# Design review: an antibody Fv against a bacterial cupin protein

The target is an (S)-ureidoglycine aminohydrolase cupin domain-containing protein from a Gammaproteobacteria bacterium.

Target sequence: MVNNTGFLKTTVNANEYEPFMIGDKQAGEVHWLGTTNSSDLPTFSGLWRCEPMKFDYEFPGDEYIHVLEGSLLIETETENYNLNKGDVVLFHKGIKSVWTIKSSFKKFFVIDNC

Starting Fv: VH: QVQLQESGPGLVKPSETLSLTCTVSGFLQRMDRYHWVRQAPGKGLEWLGVIFINLKPKYNTPFTSRLTISVDTSKNQFSLKLSSVTAADTAVYYCARVFIFGWEHWGQGTLVTVSS VL: EIVLTQSPDFQSVTPKEKVTITCRASQSVSDNLHWYQQKPDQSPKLLIKHASTLESGIPSRFSGSGSGTDFTLTINSLEAEDAATYYCQQTNSKPYTFGQGTKLEIK

Backbone model:
Amino acid sequence: MVNNTGFLKTTVNANEYEPFMIGDKQAGEVHWLGTTNSSDLPTFSGLWRCEPMKFDYEFPGDEYIHVLEGSLLIETETENYNLNKGDVVLFHKGIKSVWTIKSSFKKFFVIDNC
Amino acid sequence: QVQLQESGPGLVKPSETLSLTCTVSGFLQRMDRYHWVRQAPGKGLEWLGVIFINLKPKYNTPFTSRLTISVDTSKNQFSLKLSSVTAADTAVYYCARVFIFGWEHWGQGTLVTVSS
Amino acid sequence: EIVLTQSPDFQSVTPKEKVTITCRASQSVSDNLHWYQQKPDQSPKLLIKHASTLESGIPSRFSGSGSGTDFTLTINSLEAEDAATYYCQQTNSKPYTFGQGTKLEIK
Repeated sequence: MVNNTGFLKTTVNANEYEPFMIGDKQAGEVHWLGTTNSSDLPTFSGLWRCEPMKFDYEFPGDEYIHVLEGSLLIETETENYNLNKGDVVLFHKGIKSVWTIKSSFKKFFVIDNC
Repeated sequence: QVQLQESGPGLVKPSETLSLTCTVSGFLQRMDRYHWVRQAPGKGLEWLGVIFINLKPKYNTPFTSRLTISVDTSKNQFSLKLSSVTAADTAVYYCARVFIFGWEHWGQGTLVTVSS
Repeated sequence: EIVLTQSPDFQSVTPKEKVTITCRASQSVSDNLHWYQQKPDQSPKLLIKHASTLESGIPSRFSGSGSGTDFTLTINSLEAEDAATYYCQQTNSKPYTFGQGTKLEIK
């Protein structure tokens, strides 16, 4: 039974991660905080970490990112964004991008309207 | 390589519950979508419902009172139960996994016959 | 519920000819319209996603077009192996629905 108790907690120092797959390619690891929906489309939140690599990423929802460690280059059709520790950003659903993880990276994320 | 496999009894008596399990190779990923679809003999495709891990399933309207879709992440399985079956529920039942980025895999389908 | 109506229901076609199948939605589905091929005793196979995006591994003779309510699947230079039933599907809103199907046979 899915239980929504109104309280979910994790920590940025969590150690329990599972692979995050884009098709057959592993793109880092994820530690989930929660899965909820206030509409027909779910919201996902958690921690994501990744060692240096490059991969294509089309935003599956509106994604809020808080960079906790490392550096990430996001290239889009219109502009390139360098994200560093402490940055808080929003990318809207449907943006096509290429991600380049420059150093051991960690973020908190919320993906809404997925 | 088989990615999804339906399993369960091929014959079910009227008024009983049809029960099927879909076994997924690899592991169930939280952001992926897990569907059941059926096809009566000689007929078109009918979407039954979808489940995400840790969310309530969504069902096609005619089935909301009879259909239960569930997931067991420890076994990499998701399941379908359809109660109070009649001959109209005779169909090939397909499970499908839709990856977050649009790839999708279908099982081979399993025929379930509702007959005395 | 969004009803998808395909045309024609059935078509007997000659190899190497161009084939067009249409799908009309009862209300807008934006580009959330997908095309499937199903051969006898097989599961459906995704051909085209989001109206016009060819799925990986699908021959380039298949193409899709349209948006909103009117959509078209085109097979340029039909091959014998393309004899199958074709379905459109919308995923714009739940419940997801399929068209009634279009059966193509080879003359």

The site spans target strands bearing Phe20, Met21, Trp32 and Phe44, with adjoining loops around Gly23, Pro42 and Pro60. The starting Fv meets it through its heavy-chain CDRs. Numbering is sequential along each chain and follows no antibody scheme. All structures and outcomes here are computer predictions of binding, with nothing measured.

Each round is compared with the reference, the best design so far, and its substitutions carry forward only if it ranks better.

## The CDRs across the strand face

Round 1 makes heavy-chain p.Gln29Tyr + p.Trp103Ser. The glutamine lies against target Met21 and hydrogen-bonds to its backbone, while the tryptophan touches target Gly23. The design ranks about the same. The tyrosine keeps the packing without the bond, the serine has no steady partner, and heavy-chain Phe27 loses its contacts. Neither original side chain appears indispensable here.

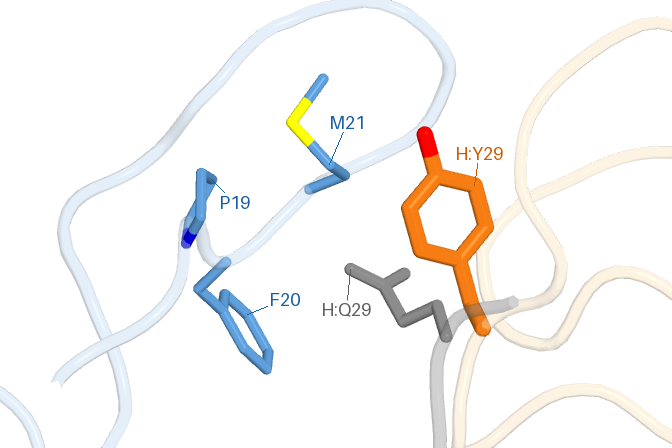
Heavy-chain p.Gln29Tyr beside target Pro19, Phe20 and Met21, with the old side chain gray, the new one orange and target residues blue. Only one of the repeated predictions is pictured each time, with dashes for its possible hydrogen bonds; the text counts only contacts that most of the models share.

Round 2 tries heavy-chain p.Met31Tyr + p.Leu55Tyr. The methionine sits among target Phe20, Trp32, Phe44 and Ile111, and the leucine covers target Thr35, Thr36, Asn37 and Pro42. The pair is computed to be unfavorable. The pose shifts, with heavy-chain Tyr31 keeping only target Trp32 and Phe44, and heavy-chain Tyr55 lying on target Val2 and Thr35. One or both rings may be too bulky.

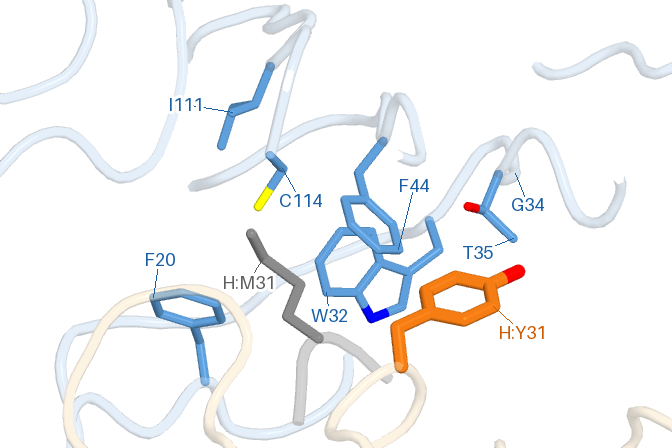
Heavy-chain p.Met31Tyr among target Phe20, Trp32, Phe44 and Ile111.

Round 3 combines heavy-chain p.Phe27Val + p.Gln29Leu + p.Phe101Tyr. The old residues respectively touch target Pro19 and Met21, bond to the target Met21 backbone, and rest on target Ile22, Tyr57 and Pro60. The result ranks far worse. The Fv cannot be placed reliably, so contacts offer no explanation.

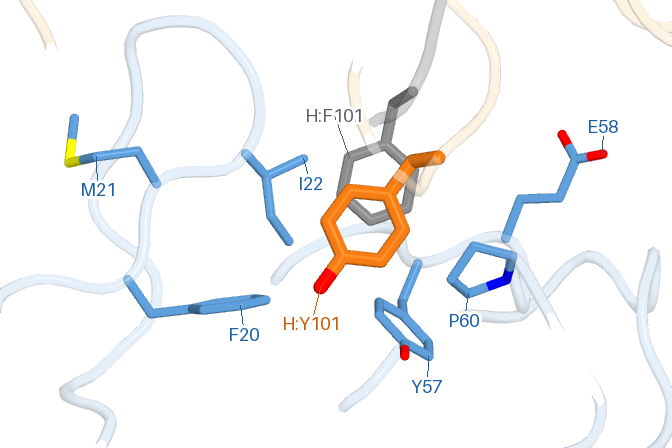
Heavy-chain p.Phe101Tyr with target Ile22, Tyr57 and Pro60.

## CDR-H2 and the surface around target Thr35

Round 4 introduces heavy-chain p.Asn54Phe + p.Leu55Ile + p.Phe101Asp. The asparagine grazes target Val2 and Thr35, the leucine covers target Thr35 through Asn37 and Pro42, and the phenylalanine meets target Ile22, Tyr57 and Pro60. This design ranks better and becomes the reference.

Heavy-chain Phe54 now rests on target Val2, the isoleucine gives up only target Thr36, and the aspartate has no steady contact. Elsewhere, heavy-chain Val2 gains a backbone hydrogen bond to target Asp24, while heavy-chain Phe99 and His105 reach target Phe20 and Gly23, respectively. These gains may outweigh the lost aromatic packing, though no single substitution can take the credit.

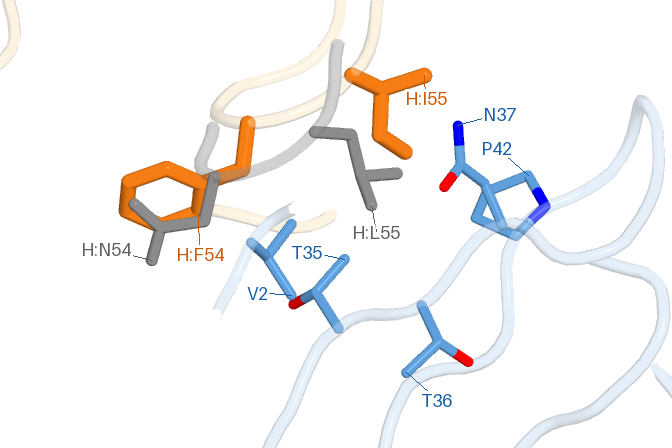
Heavy-chain p.Asn54Phe + p.Leu55Ile near target Val2, Thr35, Asn37 and Pro42.

Round 5 tests heavy-chain p.Gln29Leu + p.Arg30Ile + p.Phe52Trp. The glutamine bonds to target Met21, the arginine lies across target Trp32 and Phe44 while bonding to Thr35, and the phenylalanine touches target Pro42 and Phe44. The combination is computed to be strongly unfavorable. No dependable pose emerges, leaving lost hydrogen bonds or crowding as conjectures.

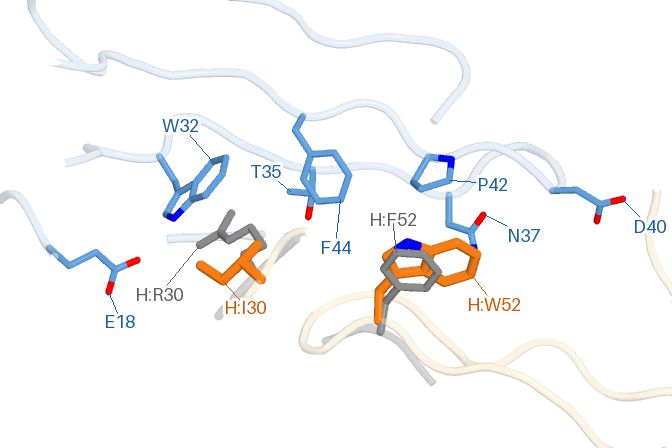
Heavy-chain p.Arg30Ile + p.Phe52Trp with target Trp32, Thr35, Pro42 and Phe44.

In round 6, heavy-chain p.Arg30Ser + p.Phe54Ala replaces that same arginine and the ring on target Val2. It ranks worse. The serine keeps only target Trp32, and the alanine merely brushes target Val2 and Asn37. These short side chains probably leave useful surface uncovered.

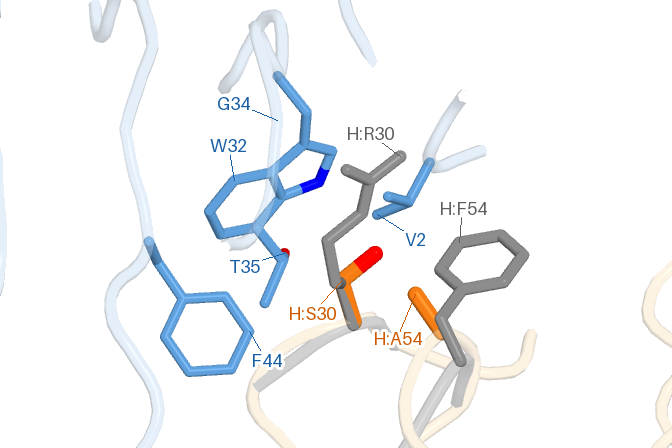
Heavy-chain p.Arg30Ser + p.Phe54Ala near target Val2, Trp32, Thr35 and Phe44.

Round 7 makes heavy-chain p.Phe52Met + p.Phe54Asp, replacing one ring on target Pro42 and Phe44 and another on target Val2. The change is computed to be favorable, and both substitutions enter the reference. The new residues keep those partners, and heavy-chain Arg97 gains a hydrogen bond to the target Gly23 backbone. Neither position seems to need a ring, and flexible methionine may fit its neighbors more easily.

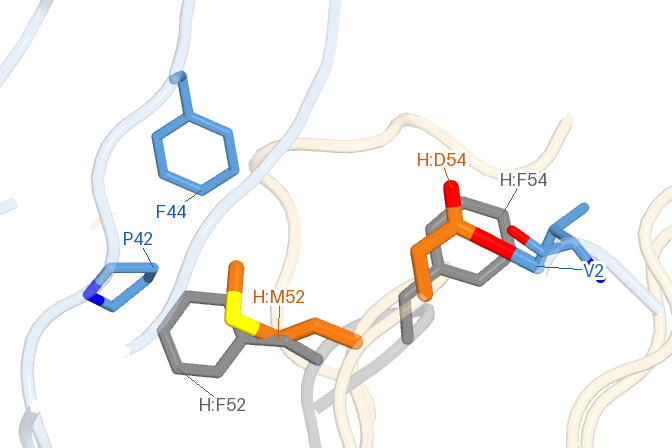
Heavy-chain p.Phe52Met + p.Phe54Asp beside target Val2, Pro42 and Phe44.

## CDR-H3 and the target stretch from Phe20 to Asp24

Round 8 pairs heavy-chain p.Ile55Trp + p.His105Tyr. The isoleucine touches target Thr35, Asn37 and Pro42; the histidine lies against target Gly23 and Asp24, hydrogen-bonding to the latter. The variant ranks worse. The tryptophan trades target Thr35 for Asp40, the tyrosine loses target Asp24, and heavy-chain Arg97 loses its backbone bond. Larger rings may disturb the spacing these polar contacts require.

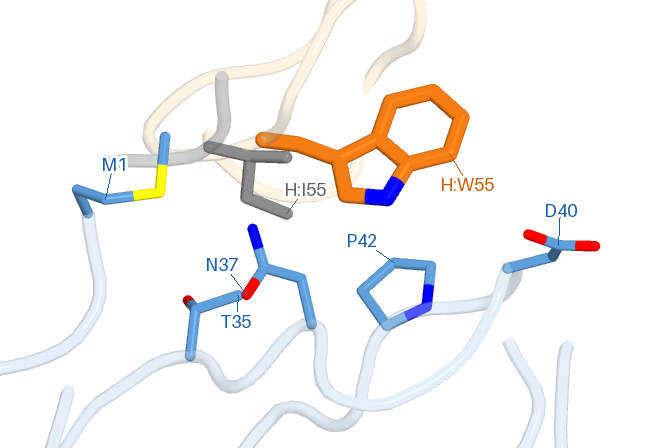
Heavy-chain p.Ile55Trp with target Thr35, Asn37, Asp40 and Pro42.

Round 9 applies heavy-chain p.Arg97Ser + p.Ile100Val to the arginine bonded to target Gly23 and the isoleucine on target Pro60. The ranking is essentially unchanged. The serine makes no lasting contact, while the valine stays on target Pro60, joined by heavy-chain Met31. The arginine's bond seems either dispensable or offset by this packing.

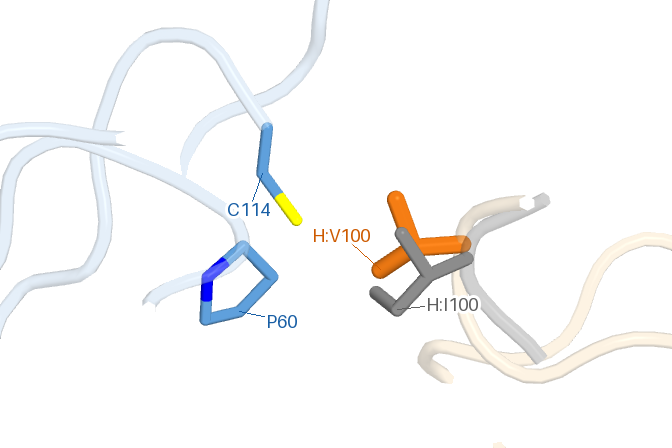
Heavy-chain p.Ile100Val near target Pro60 and Cys114.

Round 10 brings heavy-chain p.Gln29Phe + p.Asp54Phe, where the glutamine bonds to target Met21 and the aspartate touches target Val2. It ranks far worse. Both rings only skim the target, and heavy-chain Phe27, Phe99 and His105 lose packing on target Met21, Phe20 and Gly23, respectively. Heavy-chain Phe54 belongs to an earlier reference, so suspicion falls on position 29, although the tolerated tyrosine of round 1 argues against ring size alone.

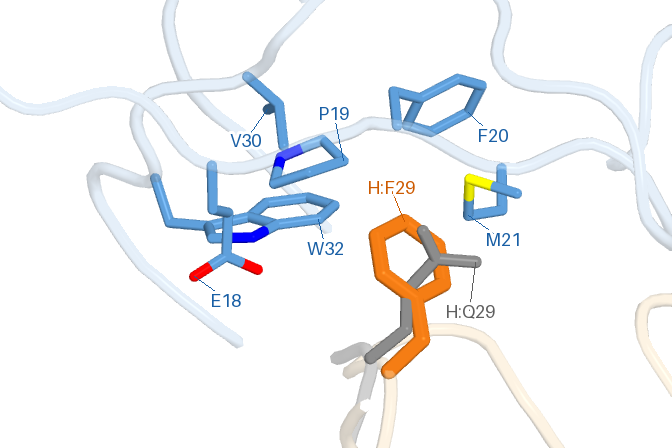
Heavy-chain p.Gln29Phe beside target Glu18, Pro19 and Met21.

Round 11 tries heavy-chain p.Lys58Asn + p.Arg97Lys + p.Phe99Tyr. The old residues respectively form a salt bridge with target Asp40, bond to target Gly23, and cover target Phe20 and Ile22. The design ranks about level with the reference. The bridge and bond disappear, but the tyrosine preserves the ring's packing, suggesting that those polar links contribute little.

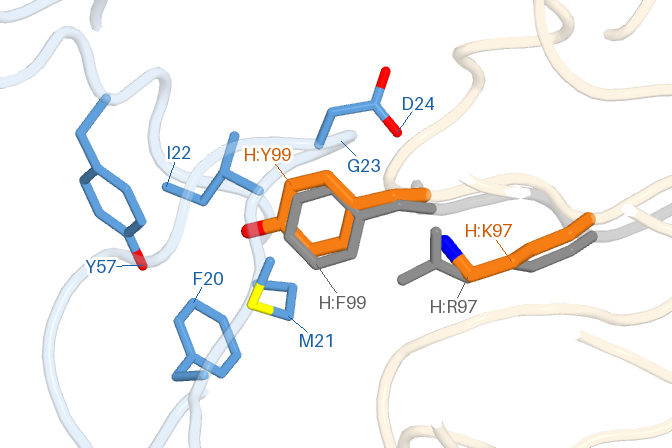
Heavy-chain p.Arg97Lys + p.Phe99Tyr with target Phe20, Ile22 and Gly23.

## CDR-H1 and the target's C-terminal end

Round 12 makes heavy-chain p.Arg30Ile + p.Met31Leu + p.Arg33Phe. The first two old residues share target Trp32 and Phe44, the arginine also bonding to target Thr35 and the methionine reaching target Phe20 and Ile111. Heavy-chain Arg33 bonds to the target Cys114 backbone. The set is computed to be unfavorable. Both hydrogen bonds and the target Ile111 contact vanish, although light-chain Asp31 gains a salt bridge with target Lys96. Branched leucine may lack methionine's reach.

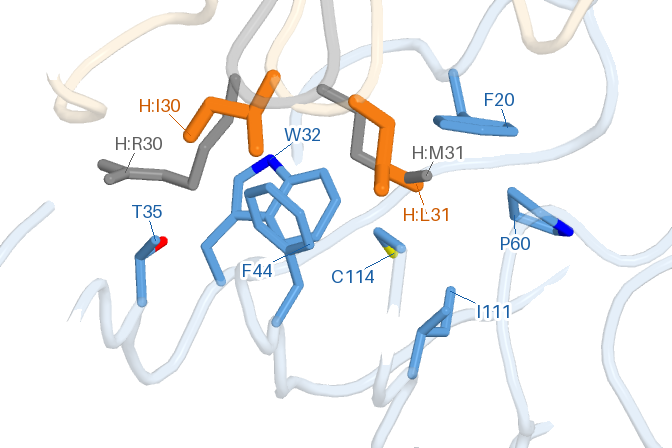
Heavy-chain p.Arg30Ile + p.Met31Leu among target Phe20, Trp32, Thr35, Phe44 and Ile111.

Round 13 tests heavy-chain p.Arg33Tyr + p.Ile55Leu, changing the arginine bonded to target Cys114 and the isoleucine on target Thr35, Asn37 and Pro42. It ranks worse. Both replacements keep those contacts, so the cause may be indirect: heavy-chain Met52 leaves target Pro42, and heavy-chain Asp101 comes near target Glu58, where the negative charges could repel.

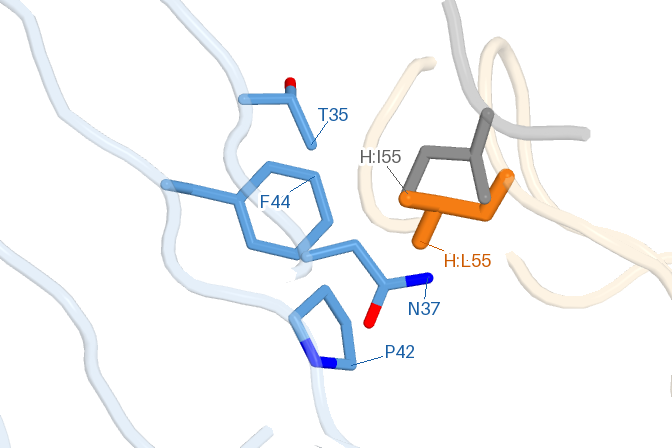
Heavy-chain p.Ile55Leu beside target Thr35, Asn37 and Pro42.

Round 14 introduces heavy-chain p.Arg33Gly + p.Glu104Gln. The arginine bonds to target Cys114, and the glutamate scarcely reaches target Gly23. The pair ranks better and is carried forward.

Neither new residue holds a steady contact. Heavy-chain Met31 and Phe99 both gain target Pro60, while heavy-chain Met31 and Met52 release target Phe20 and Pro42, respectively. Heavy-chain Lys58 exchanges its salt bridge with target Asp40 for a bond to that residue's backbone. Removing a long side chain may let the loops resettle, and neutralizing the glutamate may suit the acidic surroundings of target Asp24.

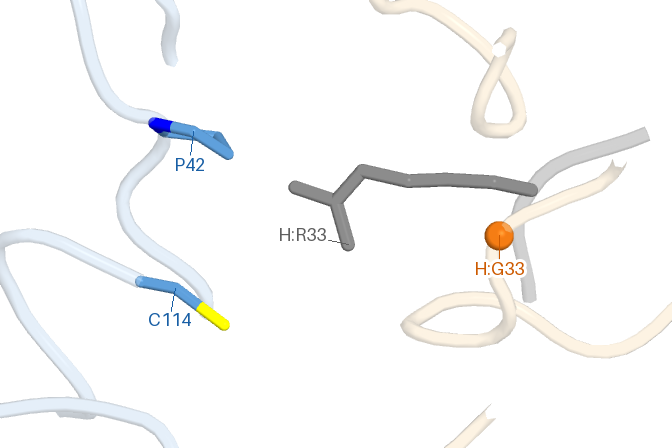
Heavy-chain p.Arg33Gly near target Pro42 and Cys114.

## The contacts at target Met21 and Pro60

Round 15 combines heavy-chain p.Gln29Met + p.Asp54Gly + p.Phe99Ile. The glutamine bonds to target Met21, the aspartate bonds to the target Met1 backbone and touches neighboring Val2, and the phenylalanine spans target Phe20, Ile22 and Pro60. The result is computed to be strongly unfavorable. The methionine rests on target Phe20 and Met21, but both bonds are gone and the isoleucine reaches only target Gly23. Polar and packing losses probably add up.

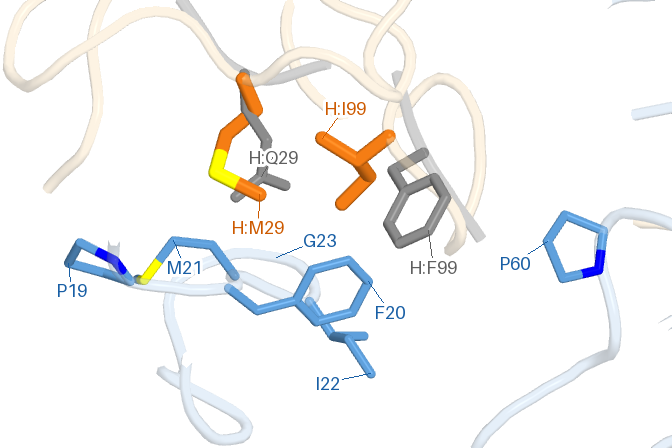
Heavy-chain p.Gln29Met + p.Phe99Ile with target Phe20, Met21, Ile22, Gly23 and Pro60.

Round 16 applies heavy-chain p.Gln29Glu + p.Arg30Leu to the glutamine on target Met21 and the arginine, which now touches target Met1 and Trp32. The design ranks far worse. The leucine lies on target Trp32 and Phe44, while the glutamate loses the backbone bond and sits near target Glu18. Repulsion is plausible, especially with the neighboring positive charge removed.

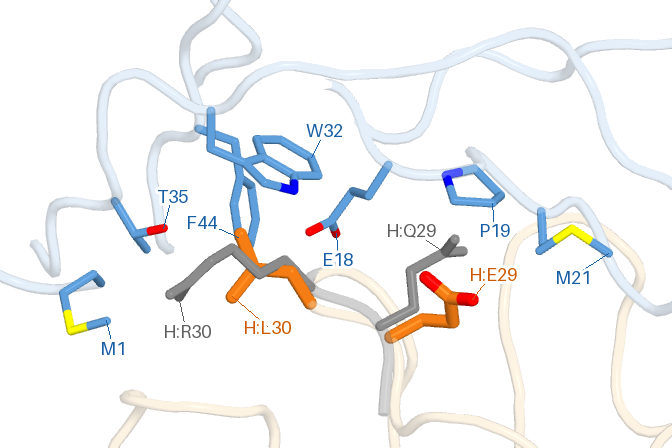
Heavy-chain p.Gln29Glu + p.Arg30Leu near target Glu18, Met21, Trp32 and Phe44.

Round 17 makes heavy-chain p.Arg30Gln + p.Ile100Arg + p.His105Ser. The arginine touches target Met1 and Trp32, the isoleucine covers target Ile22, Tyr57, Glu58 and Pro60, and the histidine engages target Gly23 and Asp24. This variant ranks far worse. The glutamine lies on target Trp32 and Phe44 and bonds to Thr35, but the new arginine misses target Ile22 and Tyr57, and the serine has no steady partner. The CDR-H3 losses seem the likelier cause.

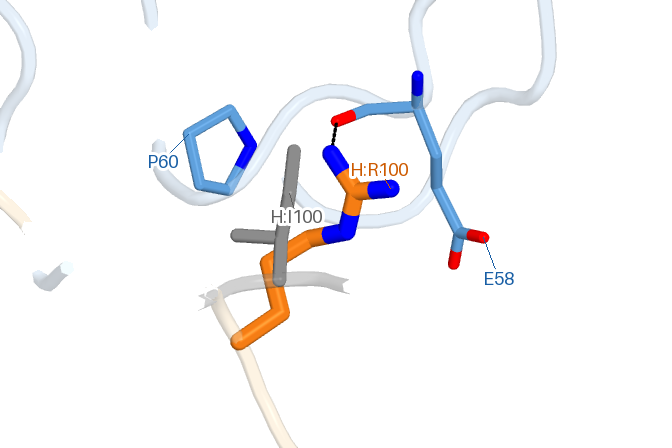
Heavy-chain p.Ile100Arg beside target Glu58 and Pro60, with the old binder laid onto the new pose.

## The whole interface

The best design comes from round 14 and ranks far better than the start, with a confidently predicted interface. It carries heavy-chain p.Arg33Gly + p.Phe52Met + p.Asn54Asp + p.Leu55Ile + p.Phe101Asp + p.Glu104Gln.

Final Fv: VH: QVQLQESGPGLVKPSETLSLTCTVSGFLQRMDGYHWVRQAPGKGLEWLGVIMIDIKPKYNTPFTSRLTISVDTSKNQFSLKLSSVTAADTAVYYCARVFIDGWQHWGQGTLVTVSS VL: EIVLTQSPDFQSVTPKEKVTITCRASQSVSDNLHWYQQKPDQSPKLLIKHASTLESGIPSRFSGSGSGTDFTLTINSLEAEDAATYYCQQTNSKPYTFGQGTKLEIK

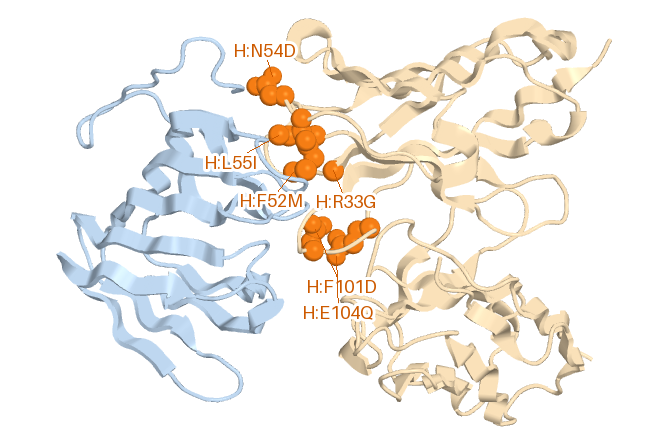
The final complex, with the target pale blue, the binder pale orange and side chains that differ from the start as orange spheres.

The predictions favor hydrophobic packing bordered by hydrogen bonds, though every preference is inferred from grouped substitutions. At the center, they favor slender heavy-chain Met31 against target Trp32, Phe44, Pro60 and Ile111, with heavy-chain Met52 alongside. An aromatic residue at heavy-chain position 99 and a branched aliphatic one at 100 suit target Ile22 and Pro60, while heavy-chain Ile55 suits target Thr35, Asn37 and Pro42.

Around the edge, they favor heavy-chain Gln29 on the target Met21 backbone, heavy-chain Arg30 over target Trp32, heavy-chain Asp54 at the target's N-terminus and heavy-chain His105 at target Asp24. Light-chain Asp31 and His50 add polar contacts with target Lys96 and Glu58. Heavy-chain position 33 can be as small as glycine, and the polar links from heavy-chain 58 and 97 appear optional.

The predictions disfavor designs with bulky rings at heavy-chain 31, 33 or 55, acidic side chains close to target Glu18 or Glu58, or replacements for heavy-chain Arg30 or His105. Heavy-chain Gln29 deserves particular care, since every design replacing it ranks far worse except the one with tyrosine.